Variants of a minibinder against a Pseudomonadota lipoprotein

The target is the lipoprotein with a Yx(FWY)xxD motif from Pseudomonadota.

Target sequence: MPRRMLVALMCLAPALALAQQPPTKITDGYLVDPTGMALYTFDLDGNTKSQCNADCARAWPPLTAEANAKPWADYAPFARADGSYQWAYKGKPLYRYARDQSAADRTGDGAGNQWRLARP

Starting binder: QQQSNRNLTPAEEEEVRQLRLQIRQLEEAARAAKVDYLAERAQLERIVAESGGGAAAQAKEKLVILNFDHKQNEQQVRQKKQERRDLIDEIQA

In silico complex, binder last:
């Protein structure tokens, strides 16, 4: 077996695709989840601390992170009060809006004068 | 030492006037939104009363979201009124 075949296999080792995927994408200047749904921040939140729990979290579902998720660029997971995990972007917790029906919807922007479309 | 009860400058008077206009516009929008809220709430409450199982559970979840949104809209009006009061208090301090 030529030693070069071993090197070629190492160069063709796409198994390196174990890298964690980004938790969001950028579309038209704002953050969306992997399915394209708009993401929001809440003005009353602290750095990696959510004030949106219970009924708030039903209207504004947190962008869920896996318990073993690792920080990625400006994104970091944090533990919510209920023990689940949520993504934050530059320390700001990220949410969806339950009344948005499609990827084009951004109906949560400005809600209660406290919810903002998340921007990079 | 500054007289805290001084008359507003023209710029301060304009800022207060703009807040009053914004509050009136928000109140008018809130009244219109309340009509829609009450209609949707009544529809969902009827489904809860007349249905069982999954339909009732789904309507209850929609009520939680609807009620939260309504509370948030009413808080917007209160927040703007507080901004106006804070501005007046700052000027008079």
């Amino acid at each position: 077996m030529p030693r070069r075949m071993l090197v070629a296999l190492m160069c063709l080792a796409p198994a390196l695709a174990l890298a964690q995927q980004p938790p969001t994408k950028i579309t038209d200047g704002y953050l969306v989840d992997p399915t394209g749904m708009a993401l929001y921040t809440f003005d009353l939140d602290g750095n990696t601390k959510s004030q949106c729990n219970a009924d708030c979290a039903r209207a504004w579902p947190p962008l869920t992170a896996e318990a073993n998720a690792k920080p990625w660029a400006d994104y970091a997971p944090f533990a919510r009060a209920d023990g689940s995990y949520q993504w934050a972007y530059k320390g700001k917790p990220l949410y969806r809006y339950a009344r948005d029906q499609s990827a084009a919807d951004r109906t949560g922007d400005g809600a209660g004068n406290q919810w903002r479309l998340a921007r990079p | 030492q500054q007289q805290s009860n001084r008359n507003l400058t023209p710029a301060e008077e304009e800022e207060v006037r703009q807040l009053r206009l914004q509050i009136r516009q928000l109140e008018e929008a809130a009244r219109a939104a309340k009509v829609d809220y009450l209609a949707e709430r009544a529809q969902l409450e009827r489904i809860v009363a007349e249905s069982g199982g999954g339909a009732a559970a789904q309507a209850k979840e929609k009520l939680v979201i609807l009620n939260f949104d309504h509370k948030q809209n009413e808080q917007q009006v209160r927040q703007k009124k507080q901004e106006r009061r804070d501005l007046i208090d700052e000027i008079q301090a």

All structures and binding changes described here are computed predictions, not measurements.

1. Q: The starting binder is the first template, the design to beat. On its third helix, N73 has no steady target contact and Q76 rests against target G112. Is complex formation favoured or disfavoured by N73->D with Q76->G?
A: Favoured, in the prediction, and both swaps enter the template. D73 and G76 each graze target G112, while binder D69 gains packing against target Y97. The helix may sit more snugly, but neither swap can be credited alone.

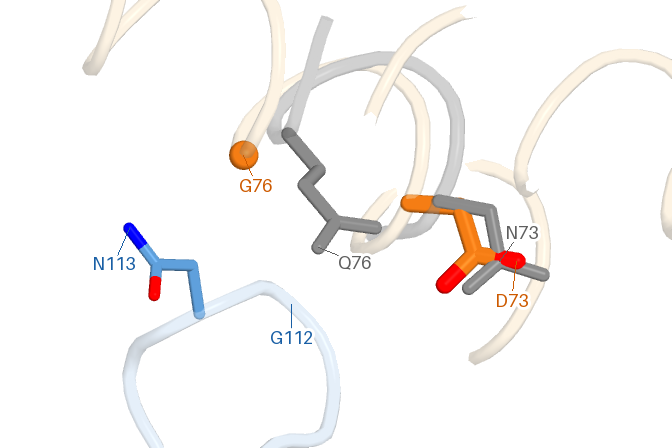
N73->D and Q76->G beside target G112 and N113, with old side chains gray, new ones orange and target residues blue. Here and below, any dashes link polar atoms that lie close in one sampled model; the text follows the consensus of the predictions, so the two can differ.

2. Q: Binder Q58, on helix 3, makes no lasting contact with the target. Should Q58->E be considered a gain-of-binding variant?
A: No, predicted binding is about the same, and the template stays. E58 also has no steady partner, so the added charge probably lies too far from the target to matter.

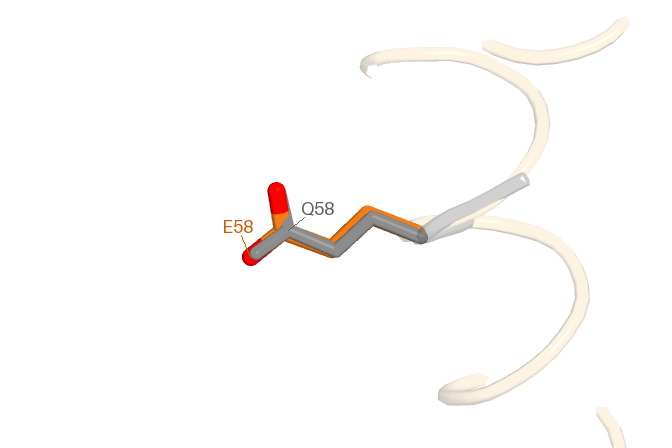
Q58->E, with no target residue near enough to draw.

3. Q: Binder F68, on helix 3, nestles against target D55, C56, A59 and W60. Is the F68->W version a better binder than the template?
A: No, it is predicted to be far poorer and is dropped. The binder can no longer be placed reliably on the target. A likely reason is that this patch accommodates a phenyl ring but lacks room for tryptophan's fused rings.

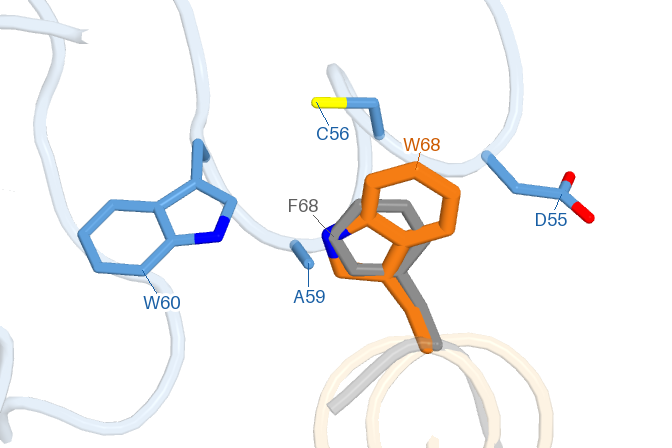
F68->W with target D55, C56, A59 and W60.

4. Q: Binder E61, on helix 3, forms a salt bridge with target R58. Should I expect E61->L to boost binding?
A: No, expect a steep decline, so E61 stays. The modelled complex is too uncertain for its contacts to be read. Leucine cannot pair with arginine's positive charge, which suggests that the salt bridge helps anchor the binder.

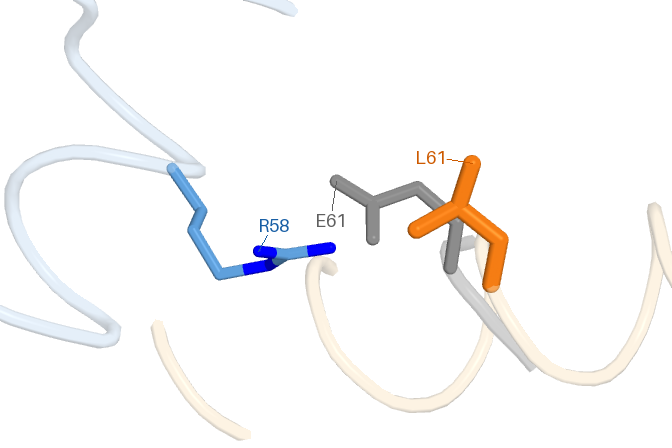
E61->L near target R58, with the variant laid onto the template's pose.

5. Q: On binder helix 3, I65 lies against target A59, A98 and R99, and L66 just brushes R99. Is complex formation favoured or disfavoured by I65->V with L66->H?
A: Neither; predicted formation is essentially unaffected, and the template stands. V65 keeps the same partners and H66 leans more fully on target R99. Position 65 seems to tolerate a smaller branched hydrophobic residue, although the two swaps could offset each other.

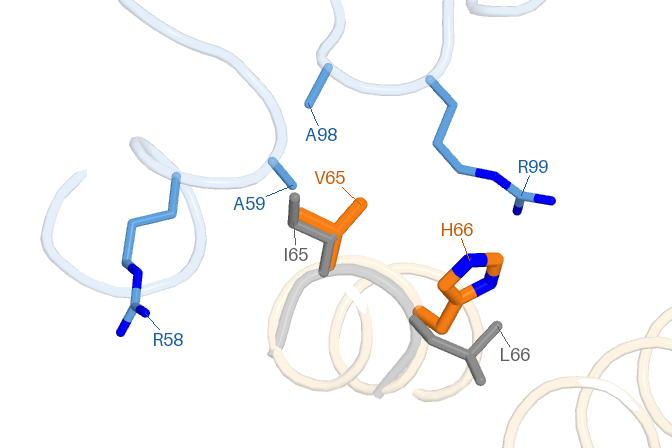
I65->V and L66->H with target R58, A59, A98 and R99.

6. Q: Binder R24, on helix 2, has no regular target partner. Binder D69, on helix 3, sits against target Y97, hydrogen-bonds to it and forms a salt bridge with target R99. Should R24->A with D69->H be considered a gain-of-binding variant?
A: No, it loses predicted binding, and neither swap is kept. A24 stays out of contact. H69 retains the hydrogen bond but loses the packing and salt bridge, while binder Q72 gains packing against target W60. The ring may fit poorly at 69, though the effects of the two swaps cannot be separated.

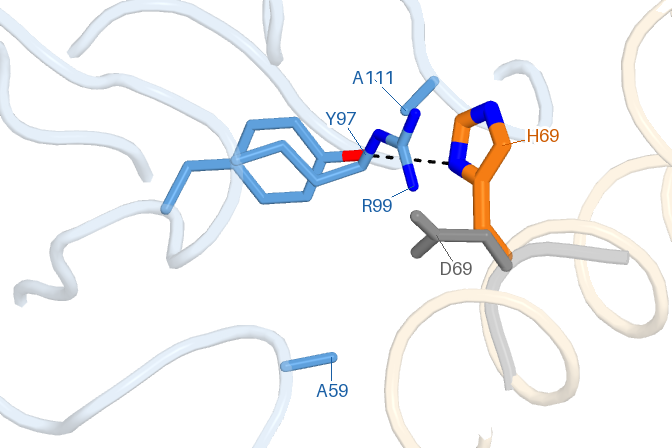
D69->H with target A59, Y97, R99 and A111.

7. Q: Binder E61 pairs its negative charge with target R58. Does the E61->Q version bind better than the template?
A: No, it is modelled as a poorer binder and is set aside. Q61 holds no steady contact with the target. Glutamine is close to glutamate in size and shape, so this result and the leucine result both point to charge as what matters here.

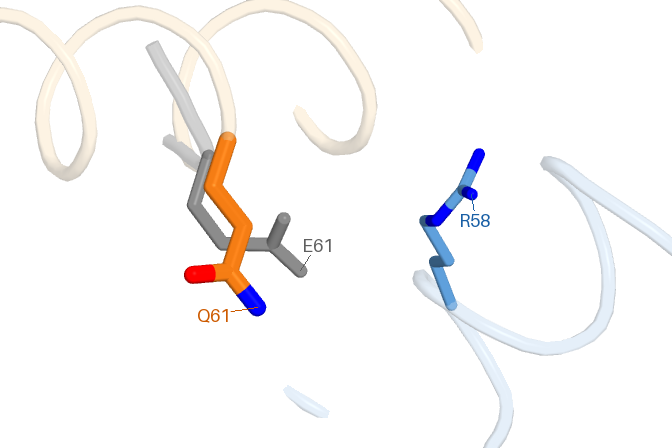
E61->Q beside target R58.

8. Q: Binder D69 engages target Y97 and R99. Should I expect D69->F to boost binding?
A: No, expect a decline; the template is unchanged. F69 presses against target A59, Y97 and R99. Binder E61 and Q72 gain packing with target R58 and W60 respectively, and binder E83 hydrogen-bonds to target N113. However, binder E40, on helix 2, loses its salt bridge to target R99, and binder I65 parts from target A98 and R99. The bulky ring probably makes room for itself at the expense of these contacts.

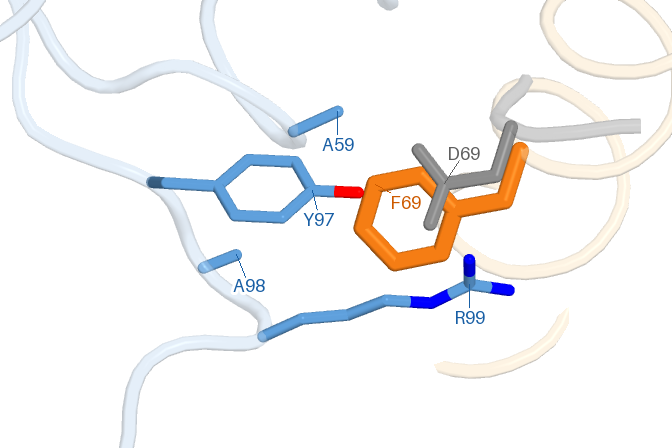
D69->F with target A59, Y97, A98 and R99.

9. Q: Binder Q72, on helix 3, hydrogen-bonds to target W60 and W115 and rests on target G112. Is complex formation favoured or disfavoured by Q72->R?
A: Strongly disfavoured, by prediction, so Q72 remains. No dependable bound arrangement emerges. Arginine is longer and charged, and its side chain cannot accept a hydrogen bond from a tryptophan ring NH, so both size and chemistry may be mismatched.

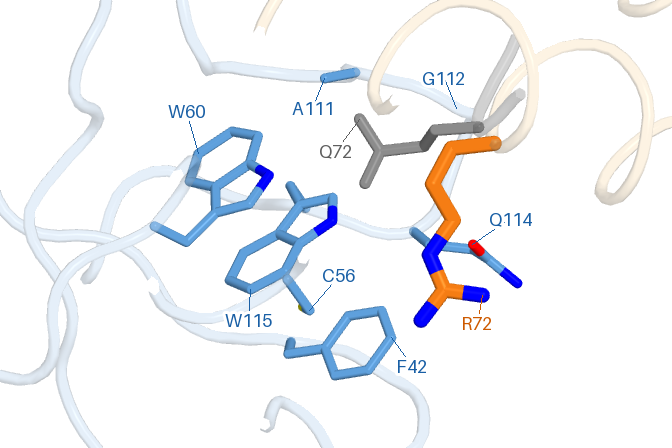
Q72->R among target residues including W60, G112 and W115.

10. Q: Binder R24, on helix 2, does not steadily engage the target. Should R24->E be considered a gain-of-binding variant?
A: No, the computed effect is neutral, and the swap is not adopted. E24 finds no partner either. Tolerance of a charge reversal here suggests, without proving it, that the loss in trial 6 comes from D69->H.

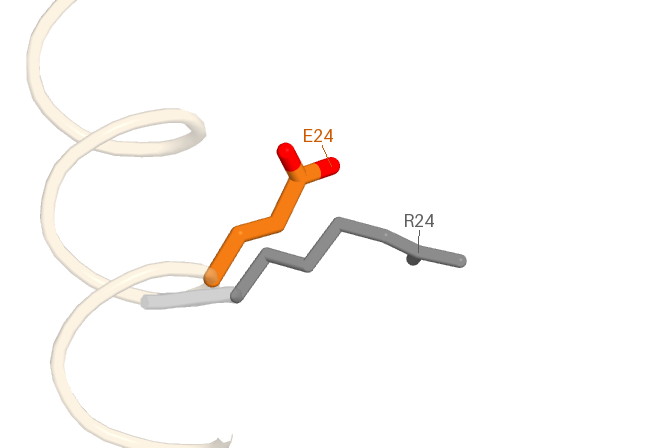
R24->E, with no target residue close enough to show.

11. Q: Binder K62 lies on helix 3 without a consistent target contact. Is the K62->N version a better binder than the template?
A: No, they are predicted to be on par, and K62 is retained. N62 is equally unengaged. Successive helix residues point about 100 degrees apart, which probably explains how an indifferent position can adjoin the sensitive binder E61.

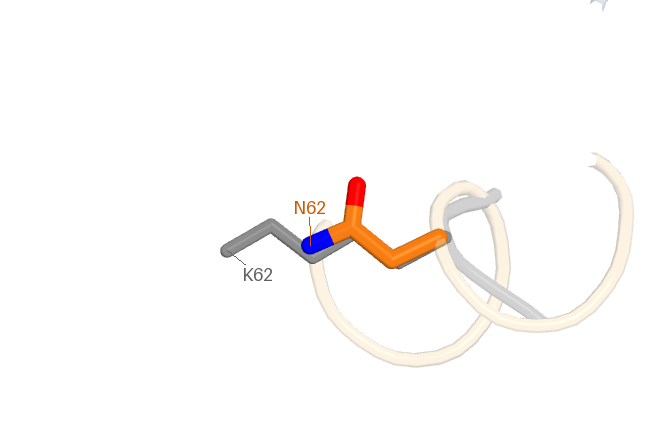
K62->N, with no target residue within drawing range.

12. Q: Binder K80, farther along helix 3, only skims target N113. Should I expect K80->F to boost binding?
A: No, expect little change, and the template stays as it is. F80 has no stable contact with the target. Apparently the lysine's faint contact costs little to lose, and the nonpolar ring gains nothing beside this polar loop residue.

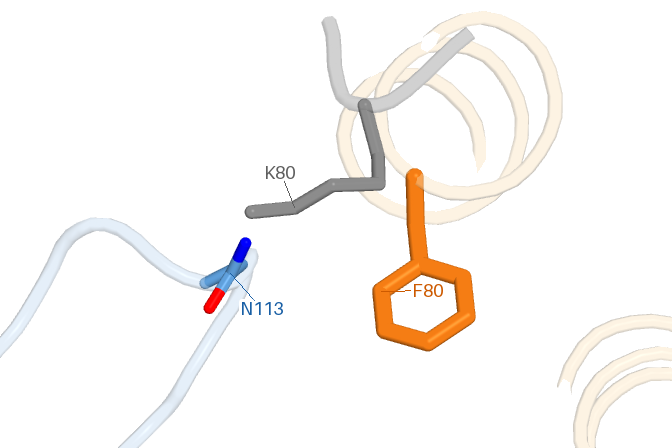
K80->F near target N113.

13. Q: On binder helix 3, V64 touches target D55 and R58, while F68 covers target D55, C56, A59 and W60. Is complex formation favoured or disfavoured by V64->W with F68->I?
A: Heavily disfavoured in the model, and both swaps are discarded. The binder's placement becomes unreliable. Tryptophan may crowd the target helix, and isoleucine may fail to cover the surface that the flat ring does. Either or both could be responsible.

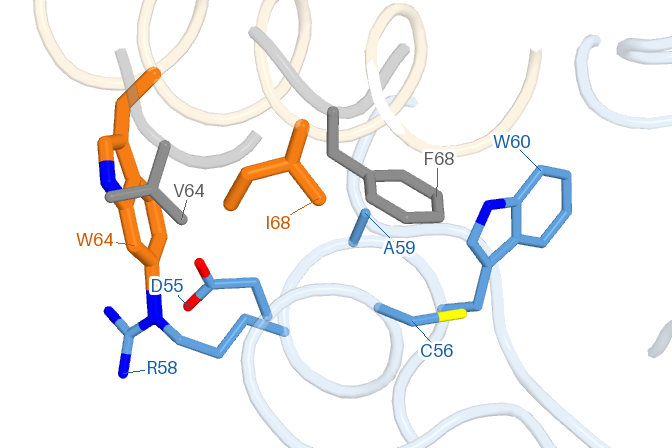
V64->W and F68->I with target D55, C56, R58, A59 and W60.

14. Q: Binder K80 makes only glancing contact with target N113. Should K80->Q be considered a gain-of-binding variant?
A: Yes, it gains predicted binding, and Q80 joins the template. The glutamine settles against target N113. A neutral, polar amide plausibly suits this asparagine better than either lysine's charge or phenylalanine's ring, although the modelled contact is packing rather than a hydrogen bond.

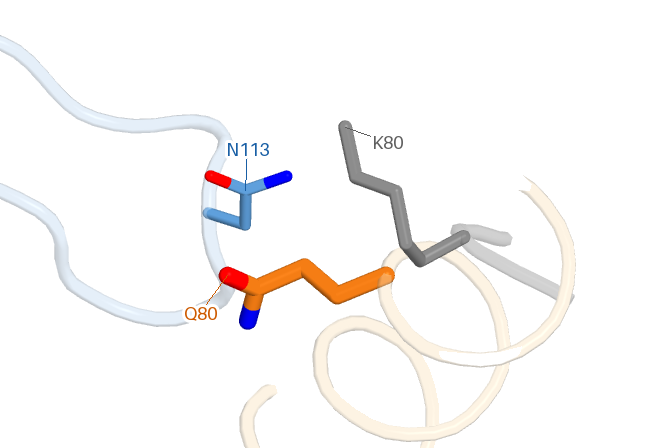
K80->Q beside target N113.

15. Q: Binder L66 lightly touches target R99. Does the L66->Y version bind better than the template?
A: No, their computed binding is on par, so L66 stays. Y66 lies against target R99, as histidine does in trial 5. Neither variant comes out ahead, which suggests that closer contact from this position adds little.

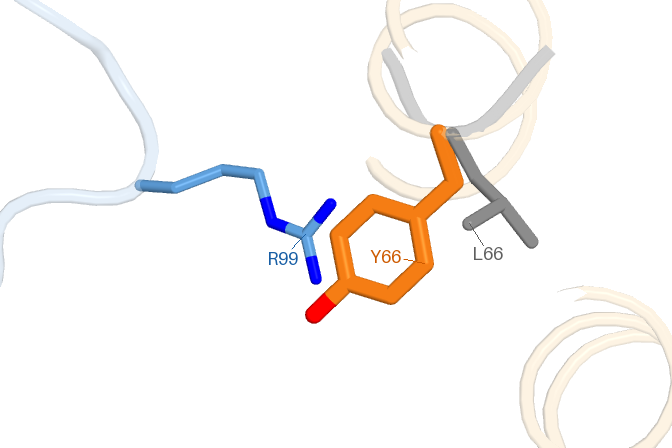
L66->Y beside target R99.

16. Q: Binder D69 has packing and a hydrogen bond with target Y97, plus a salt bridge to target R99. Should I expect D69->V to boost binding?
A: Yes, a boost is predicted, and V69 enters the template. Valine gives up both polar bonds and fits against target Y97 and R99. It may avoid the cost of stripping water from aspartate's charge, while binder E40 still pairs with R99. Its compact shape probably fits where the rings of histidine and phenylalanine are awkward.

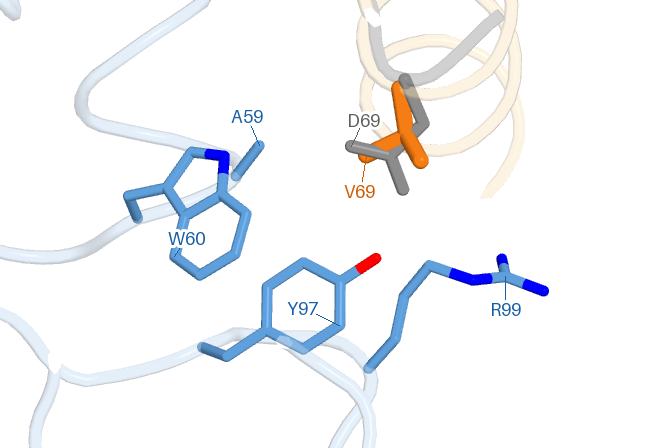
D69->V with target A59, W60, Y97 and R99.

17. Q: Binder I65 now contacts target R58, A59, A98 and R99, and binder V69 meets target Y97 and R99. Is complex formation favoured or disfavoured by I65->Q with V69->W?
A: It is predicted to be sharply disfavoured, and the template keeps I65 and V69. The model gives no trustworthy complex. Glutamine brings polarity to a site that accepts isoleucine or valine, and tryptophan may be too large at 69, but neither effect is isolated.

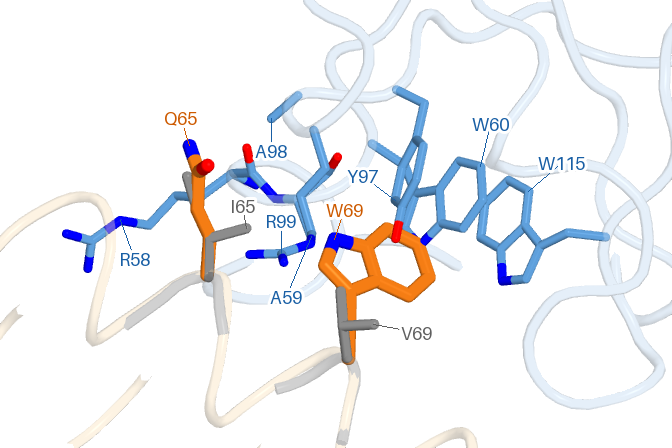
I65->Q and V69->W, laid onto the template's pose, near target residues including A59, Y97, A98 and R99.

18. Q: In the current template, binder Q72 rests against target W115 and hydrogen-bonds to it. Should Q72->Y be considered a gain-of-binding variant?
A: No, the predicted loss is large, and Q72 stays. Y72 touches target F42, G112, Q114 and W115, with its hydrogen bond now going to Q114. The broader contact does not explain the loss. As with arginine, a larger side chain may be unable to reproduce glutamine's fit and bond to W115.

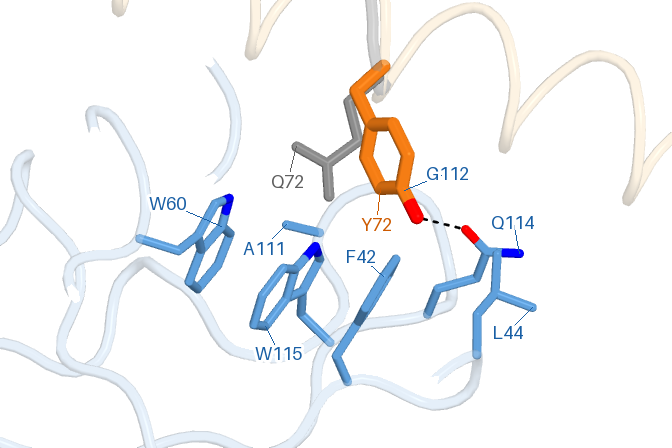
Q72->Y among target residues including F42, G112, Q114 and W115.

The best design of the series carries D69->V, N73->D, Q76->G and K80->Q. Its predicted binding is far better than that of the start, and its interface is modelled with confidence.

Final binder: QQQSNRNLTPAEEEEVRQLRLQIRQLEEAARAAKVDYLAERAQLERIVAESGGGAAAQAKEKLVILNFVHKQDEQGVRQQKQERRDLIDEIQA

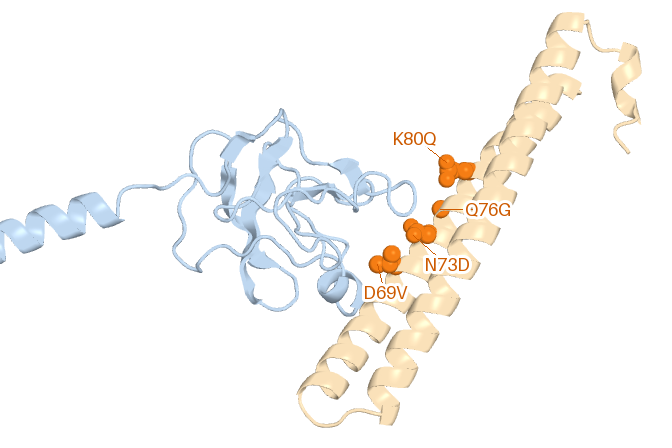
The whole final complex, with the target pale blue, the binder pale orange and side chains that differ from the start as orange spheres.

For this target, the predictions favour an interface carried by one face of binder helix 3. Its centre is hydrophobic and closely sized. V64 meets target D55 and R58, and the phenyl ring of F68 covers target D55, C56 and A59. A branched residue at 65 spans target R58, A59, A98 and R99, and a compact valine at 69 lies against target Y97 and R99.

Around this centre, the favoured side chains are polar. Binder position 61 needs a negative charge for target R58, and E40 on helix 2, which no trial varies, supplies one for target R99. Glutamine is preferred at 72, where it hydrogen-bonds to target W115, and at 80, against target N113. Binder D73 hydrogen-bonds to the backbone of target G112 in the final model, though it is tested only together with G76.

The predictions argue against removing the charge at binder position 61, enlarging F68, placing rings at 69, or replacing Q72 with arginine or tyrosine. They also disfavour combining tryptophan at 64 with isoleucine at 68. The swaps tried at 24, 58, 62 and 66 bring no predicted gain, and suitable size and chemistry appear to count for more than extra contact.